The target is the MAM domain of human MAM and LDL-receptor class A domain-containing protein 1.

Target sequence: EVCSFEKRSLCKWYQPIPVHLLQDSNTFRWGLGNGISIHHGEENHRPSVDHTQNTTDGWYLYADSSNGKFGDTADILTPIISLTGPKCTLVFWTHMNGATVGSLQVLIKKDNVTSKLWAQTGQQGAQWKRAEVFLGIRSHTQIVFRAKRGISYIGDVAVDDISFQDCSP

Starting binder sequence: QRPRKTRNEHFAADFEFLIAKRAELRRDGGALQSDIEEVEAEMRAVLRIYSNAPPGLLRKYRRALAQ

Predicted structure:
């Protein structure tokens, strides 16, 4: 199953925002974007084309560093996954461009315990790059994508085409 | 909806956050000198990122760093 974020859909992923921050439009958070919404004349902080369609009107997920402050985090989570198979692998595409683009982490959350499985920090170039994270057998577990805002607004973390491969028990 | 910040407004926001962070560490009796030095390194990094800012703004924040 692949989430390409088309139709402005987060698929089954959700972004928990604390109630006291929900009304604050300046909160660092994940959102949907495409190449059409990029303001001309600014540094290219996020991709002009998505990964799925390689078009300016294709959608992807990004964390907008124009909001928030250094060190703020934004999380998007799966529902609780009951059970995965032994070859279960998370595959996704990242775009991390900009002088101060922060970091992206893949975490697992089970029984209120969070553990880091994968991380990528800083400038990776202006191209979509494939990432692969082995999960294996997991039970009653959530997967988390966590973006961390860099020291300035320059550079957004973006993700597209998130898929769970070979995950059937 | 708030209008988008200009580059100079972003510079001010990013740097003012660090000024406040340093001030809080200075008031905290348990803060380490190394924590303060880390924030000052971050302040210098922000000055490098915004090195094309107006000279008056750069002077303001260079003076703030030196305090």

Every structure and outcome here reflects how a prediction model sees the interface, and none comes from an experiment.

The first variant combines Lys5→Pro, in the binder's N-terminal loop, with Phe17→Tyr, in helix 1. Once both are in the sequence, affinity is predicted to be about the same. Tyr17 lies against target Lys69 and Phe70 as the phenylalanine did, and position 5 only grazes the target with either side chain. Elsewhere, gains such as a hydrogen bond from binder His10 to target Ser66 come with losses, including the salt bridge from binder Arg7 to target Glu43. The starting binder remains the parent sequence.

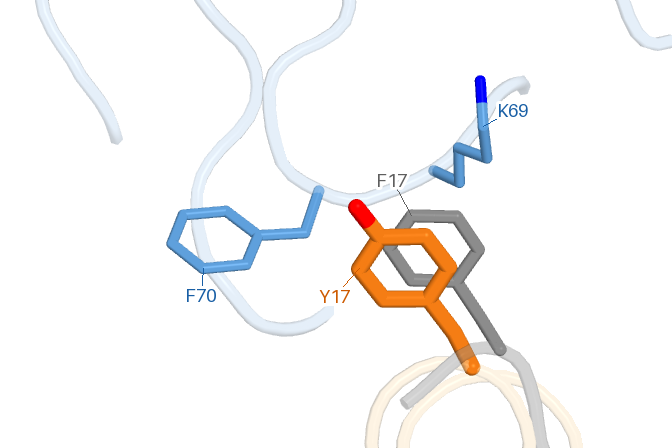
Phe17→Tyr beside target Lys69 and Phe70, with the old side chain gray, the new one orange and target residues blue. Throughout, dashed lines are the polar contacts of just the one model drawn; a bond that most other predictions lack is treated as absent in the text.

The Asp14→Trp variant, altered in helix 1, is expected to bind far less avidly than the parent sequence. Asp14 forms a salt bridge with Arg149, on a target strand, and rests against target Ser152. With tryptophan, the model cannot place the binder reliably. Losing the charge pair is a likely cause, perhaps compounded by the bulky ring. Asp14 stays.

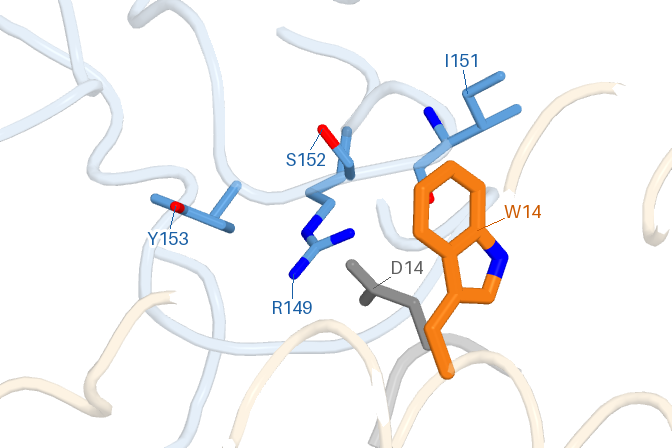
Asp14→Trp with target Arg149, Ile151, Ser152 and Tyr153.

Together, Leu18→Phe in helix 1 and Glu42→Arg in helix 2 seem to enhance predicted affinity slightly. Leu18 only brushed target Phe70, whereas the larger Phe18 meets both Phe70 and Ile151. Arg42 keeps the glutamate's contact with target Phe70 but not with Ile151, and binder Val46 also eases away from Ile151. Covering this hydrophobic patch with a ring may help, but the two mutations cannot be credited separately. Both enter the parent sequence.

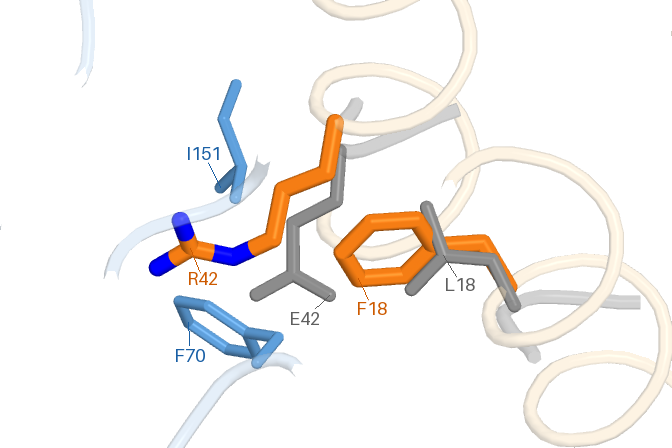
Leu18→Phe and Glu42→Arg with target Phe70 and Ile151.

Once Val46→Leu is in helix 2, computed affinity is higher. Valine hardly reached target Ile151, while leucine, one carbon longer, settles against it and plausibly buries more nonpolar surface. Binder Arg42 now also meets Ile151, and binder Arg7 packs against target Glu43, although binder Asp14 loses a hydrogen bond to the backbone of target Tyr153. Leu46 is carried forward.

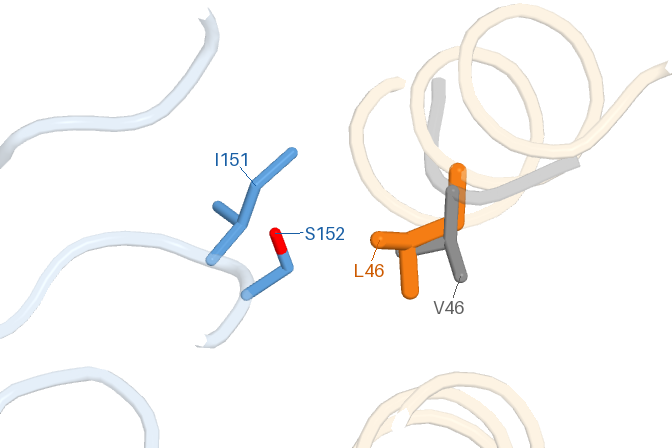
Val46→Leu with target Ile151 and Ser152.

The Tyr50→Phe variant, also in helix 2, is predicted to bind more avidly than the parent sequence. Both rings lie against target Ser152, Tyr153 and Ile154, so the contacts do not explain the gain. One possibility is that the tyrosine hydroxyl is costly to bury without a good hydrogen-bond partner. Phe50 joins the parent sequence.

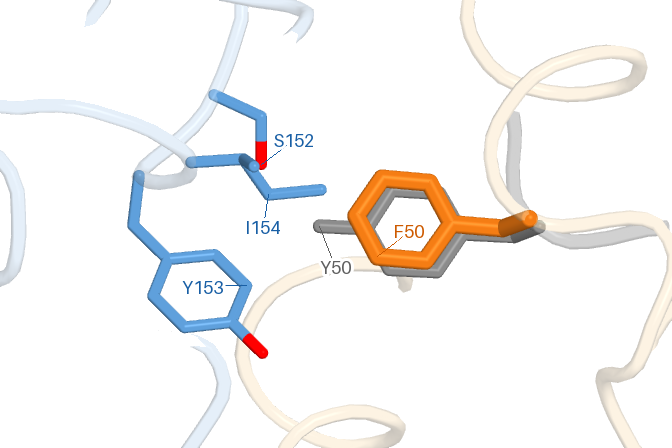
Tyr50→Phe with target Ser152, Tyr153 and Ile154.

Arg2→Thr, in the N-terminal loop, seems to leave modelled affinity intact. The arginine skimmed target Ser25, while the threonine sits against target Asn67 and hydrogen-bonds to it. A new bond near a chain end may add little if it must displace water and restrain a flexible segment. The parent sequence keeps Arg2.

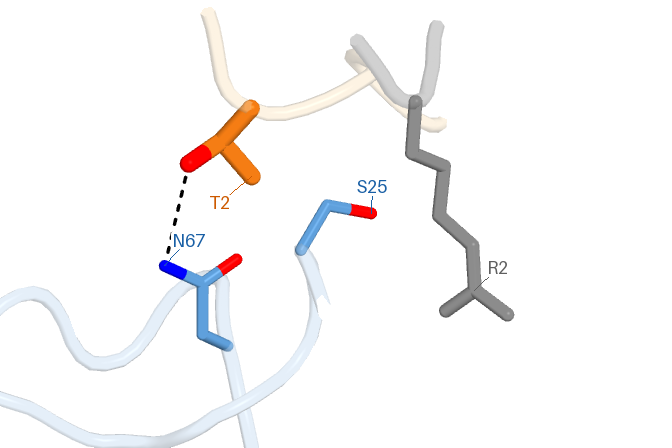
Arg2→Thr with target Ser25 and Asn67, the old binder superimposed on the new pose.

With Ala13→Glu in helix 1, affinity is expected to be essentially unchanged. Neither side chain makes a lasting contact with the target, which probably explains why the added charge matters so little. The mutation is not kept.

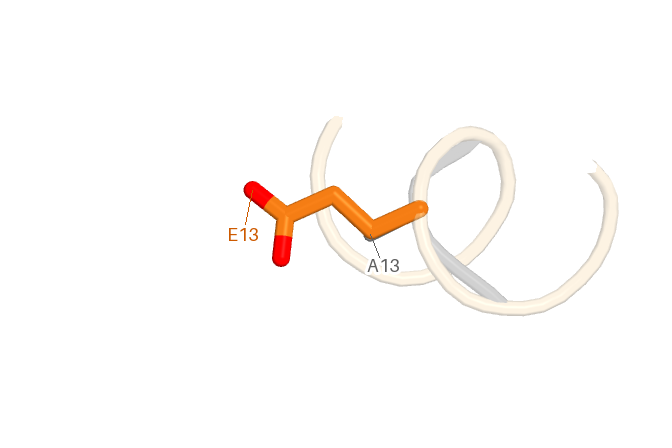
Ala13→Glu, with no target residue near enough to be drawn.

The variant carrying Arg4→Ser in the loop and Arg7→Asn in helix 1 should, by prediction, bind far less avidly than the parent sequence. Arg4 lay against target His39, hydrogen-bonded to it and formed a salt bridge with target Glu42; serine keeps none of this. Asn7 still touches target Tyr153 and adds a hydrogen bond there, but gives up the salt bridge to target Glu43. Removing both positive partners of this acidic loop is the likely cost, though each mutation's share is unknown. Both arginines stay.

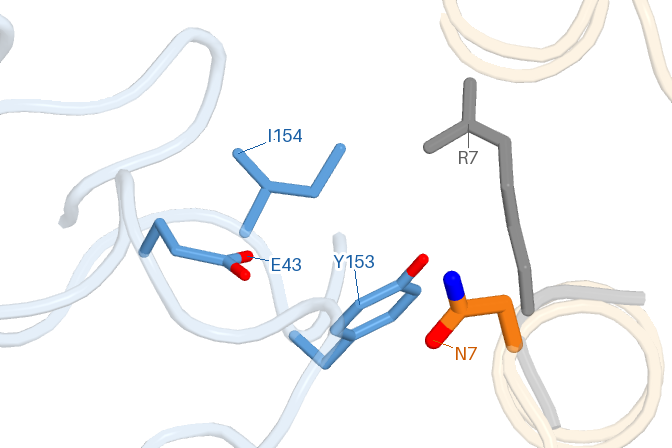
Arg7→Asn with target Glu43, Tyr153 and Ile154.

Arg7→Ile with Asp14→His, both in helix 1, appears to diminish computed affinity sharply. The original residues form salt bridges with target Glu43 and Arg149, respectively, and Asp14 also hydrogen-bonds to target Ser152. The variant has no reliable modelled placement, so its new contacts cannot be read. Neither replacement retains the original charge, which may account for the drop. The parent sequence is unchanged.

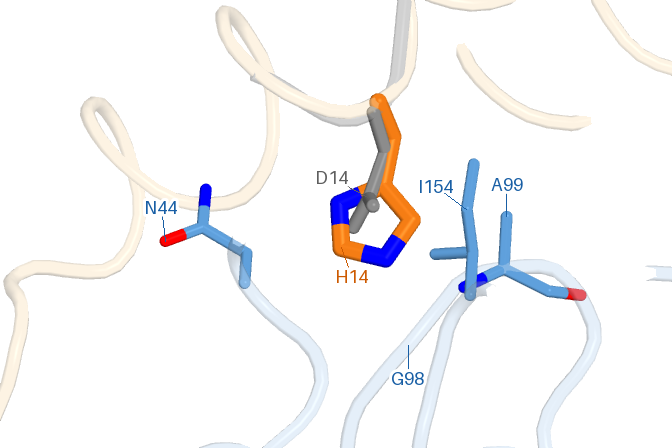
Asp14→His with target Asn44, Gly98, Ala99 and Ile154, the old binder superimposed on the new pose.

Once Gln1→Asn and Asp14→Ser are in the sequence, predicted affinity is much lower. Position 1, at the tip of the loop, has no stable target contact either way. Ser14 hydrogen-bonds to the backbone of target Ile151 but loses the links to target Arg149 and Ser152. Binder Arg2 gains a hydrogen bond to target Ser25, while binder Arg4 loses its packing against target His39. Although two mutations are involved, every variant lacking Asp14 fares far worse, which points to a need for its negative charge. Neither mutation is kept.

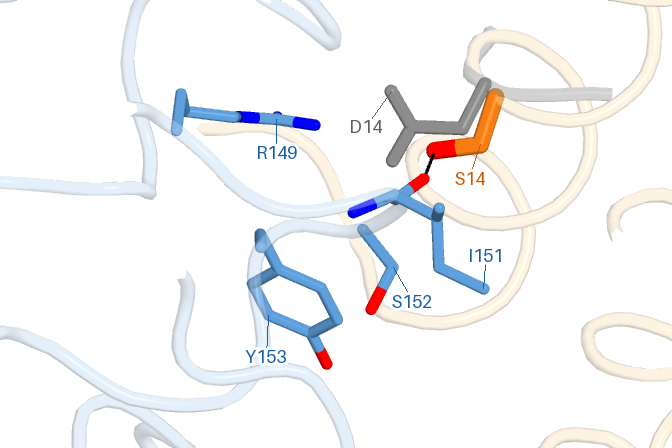
Asp14→Ser with target Arg149, Ile151, Ser152 and Tyr153.

The Phe18→Gln variant is expected to bind much as the parent sequence does. The ring covered target Phe70 and Ile151, whereas glutamine only grazes Phe70. The binder's loop contacts also shift, with new hydrogen bonds from Arg2 to target Ser25 and from Arg4 to the backbone of target His40. These may compensate, or the ring may simply contribute little. Phe18 is retained.

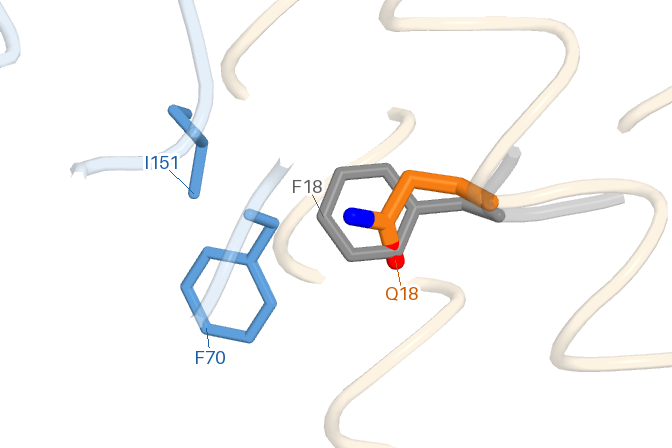
Phe18→Gln with target Phe70 and Ile151.

Phe50→Gln seems to diminish predicted affinity. Where the ring sat against target Ser152, Tyr153 and Ile154, glutamine makes only glancing contact with the last two. The salt bridge from binder Arg7 to target Glu43 also disappears. Taken with the tyrosine comparison, this suggests that the site prefers a nonpolar ring. Phe50 stays.

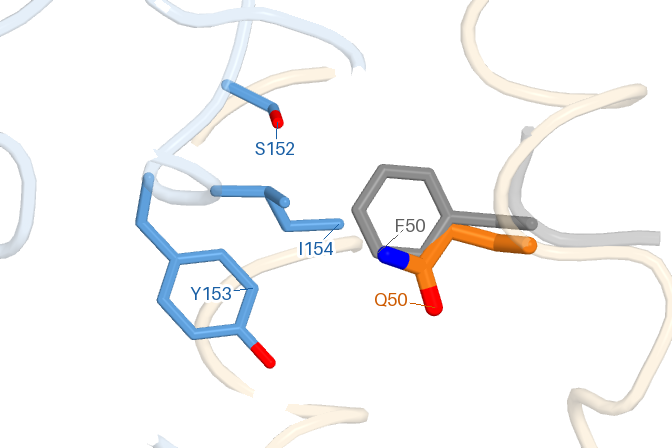
Phe50→Gln with target Ser152, Tyr153 and Ile154.

With Ala45→Phe in helix 2, modelled affinity is lower. Alanine scarcely reached target Ile151 and phenylalanine presses against it, but binder Arg42 loses its contact with target Phe70. The ring may crowd a patch that neighbouring side chains already cover. The parent sequence keeps Ala45.

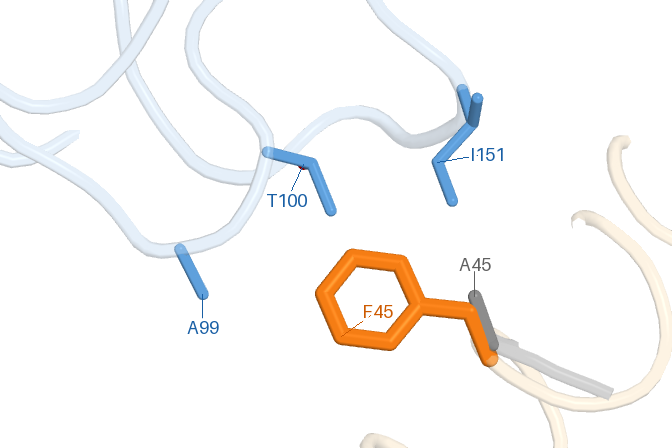
Ala45→Phe with target Ala99, Thr100 and Ile151.

The variant with Arg7→Lys and Arg42→Val is predicted to bind about as avidly as the parent sequence. Lys7 loses the salt bridge to target Glu43 and only brushes target Tyr153, while Val42 contacts target Ile151 but not Phe70. Binder Arg4 gains a salt bridge to target Asp64 and a hydrogen bond to target Ser66, possibly offsetting these losses. Neither mutation is carried forward.

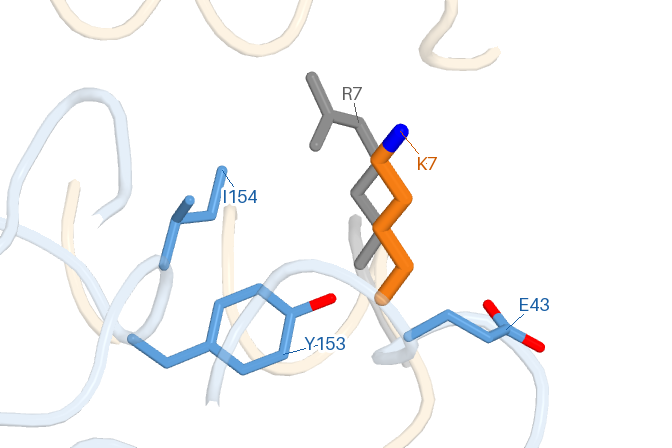
Arg7→Lys with target Glu43, Tyr153 and Ile154.

The best design overall carries Leu18→Phe, Glu42→Arg, Val46→Leu and Tyr50→Phe. Its interface is modelled with confidence, and it is predicted to bind far better than the starting binder.

Final sequence: QRPRKTRNEHFAADFEFFIAKRAELRRDGGALQSDIEEVEARMRALLRIFSNAPPGLLRKYRRALAQ

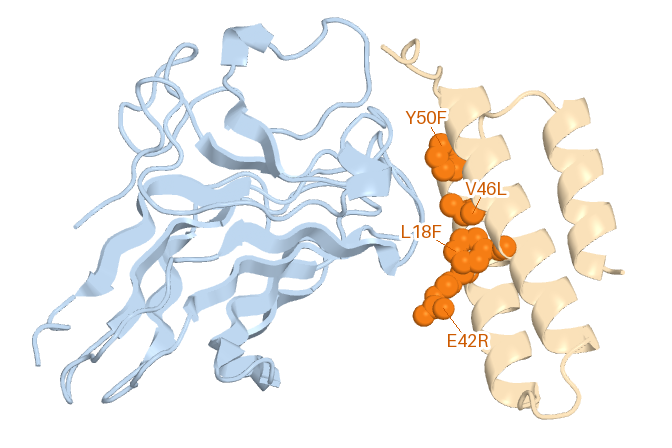
The whole final complex, with the target pale blue, the binder pale orange and side chains that differ from the start as orange spheres.

The predictions favor a binder that combines charge pairing with fitted hydrophobic packing. The clearest preference is for Asp14 opposite target Arg149 and Ser152. Positive side chains at binder positions 4 and 7 suit target Glu42 and Glu43, although the Arg7 salt bridge appears dispensable in some variants. On helix 2, the predictions prefer leucine to valine at position 46, against target Ile151, and phenylalanine to tyrosine or glutamine at position 50, against target Ser152 to Ile154. Binder His10, Phe17 and Ile49 supply further packing, though their individual contributions are untested.

Binder positions 2, 13 and 18 tolerate the single mutations tried, and positions 5, 17 and 42 tolerate changes made in pairs. The predictions argue against replacing Asp14, removing both positive charges at positions 4 and 7, making position 50 polar, or putting a bulky ring at position 45.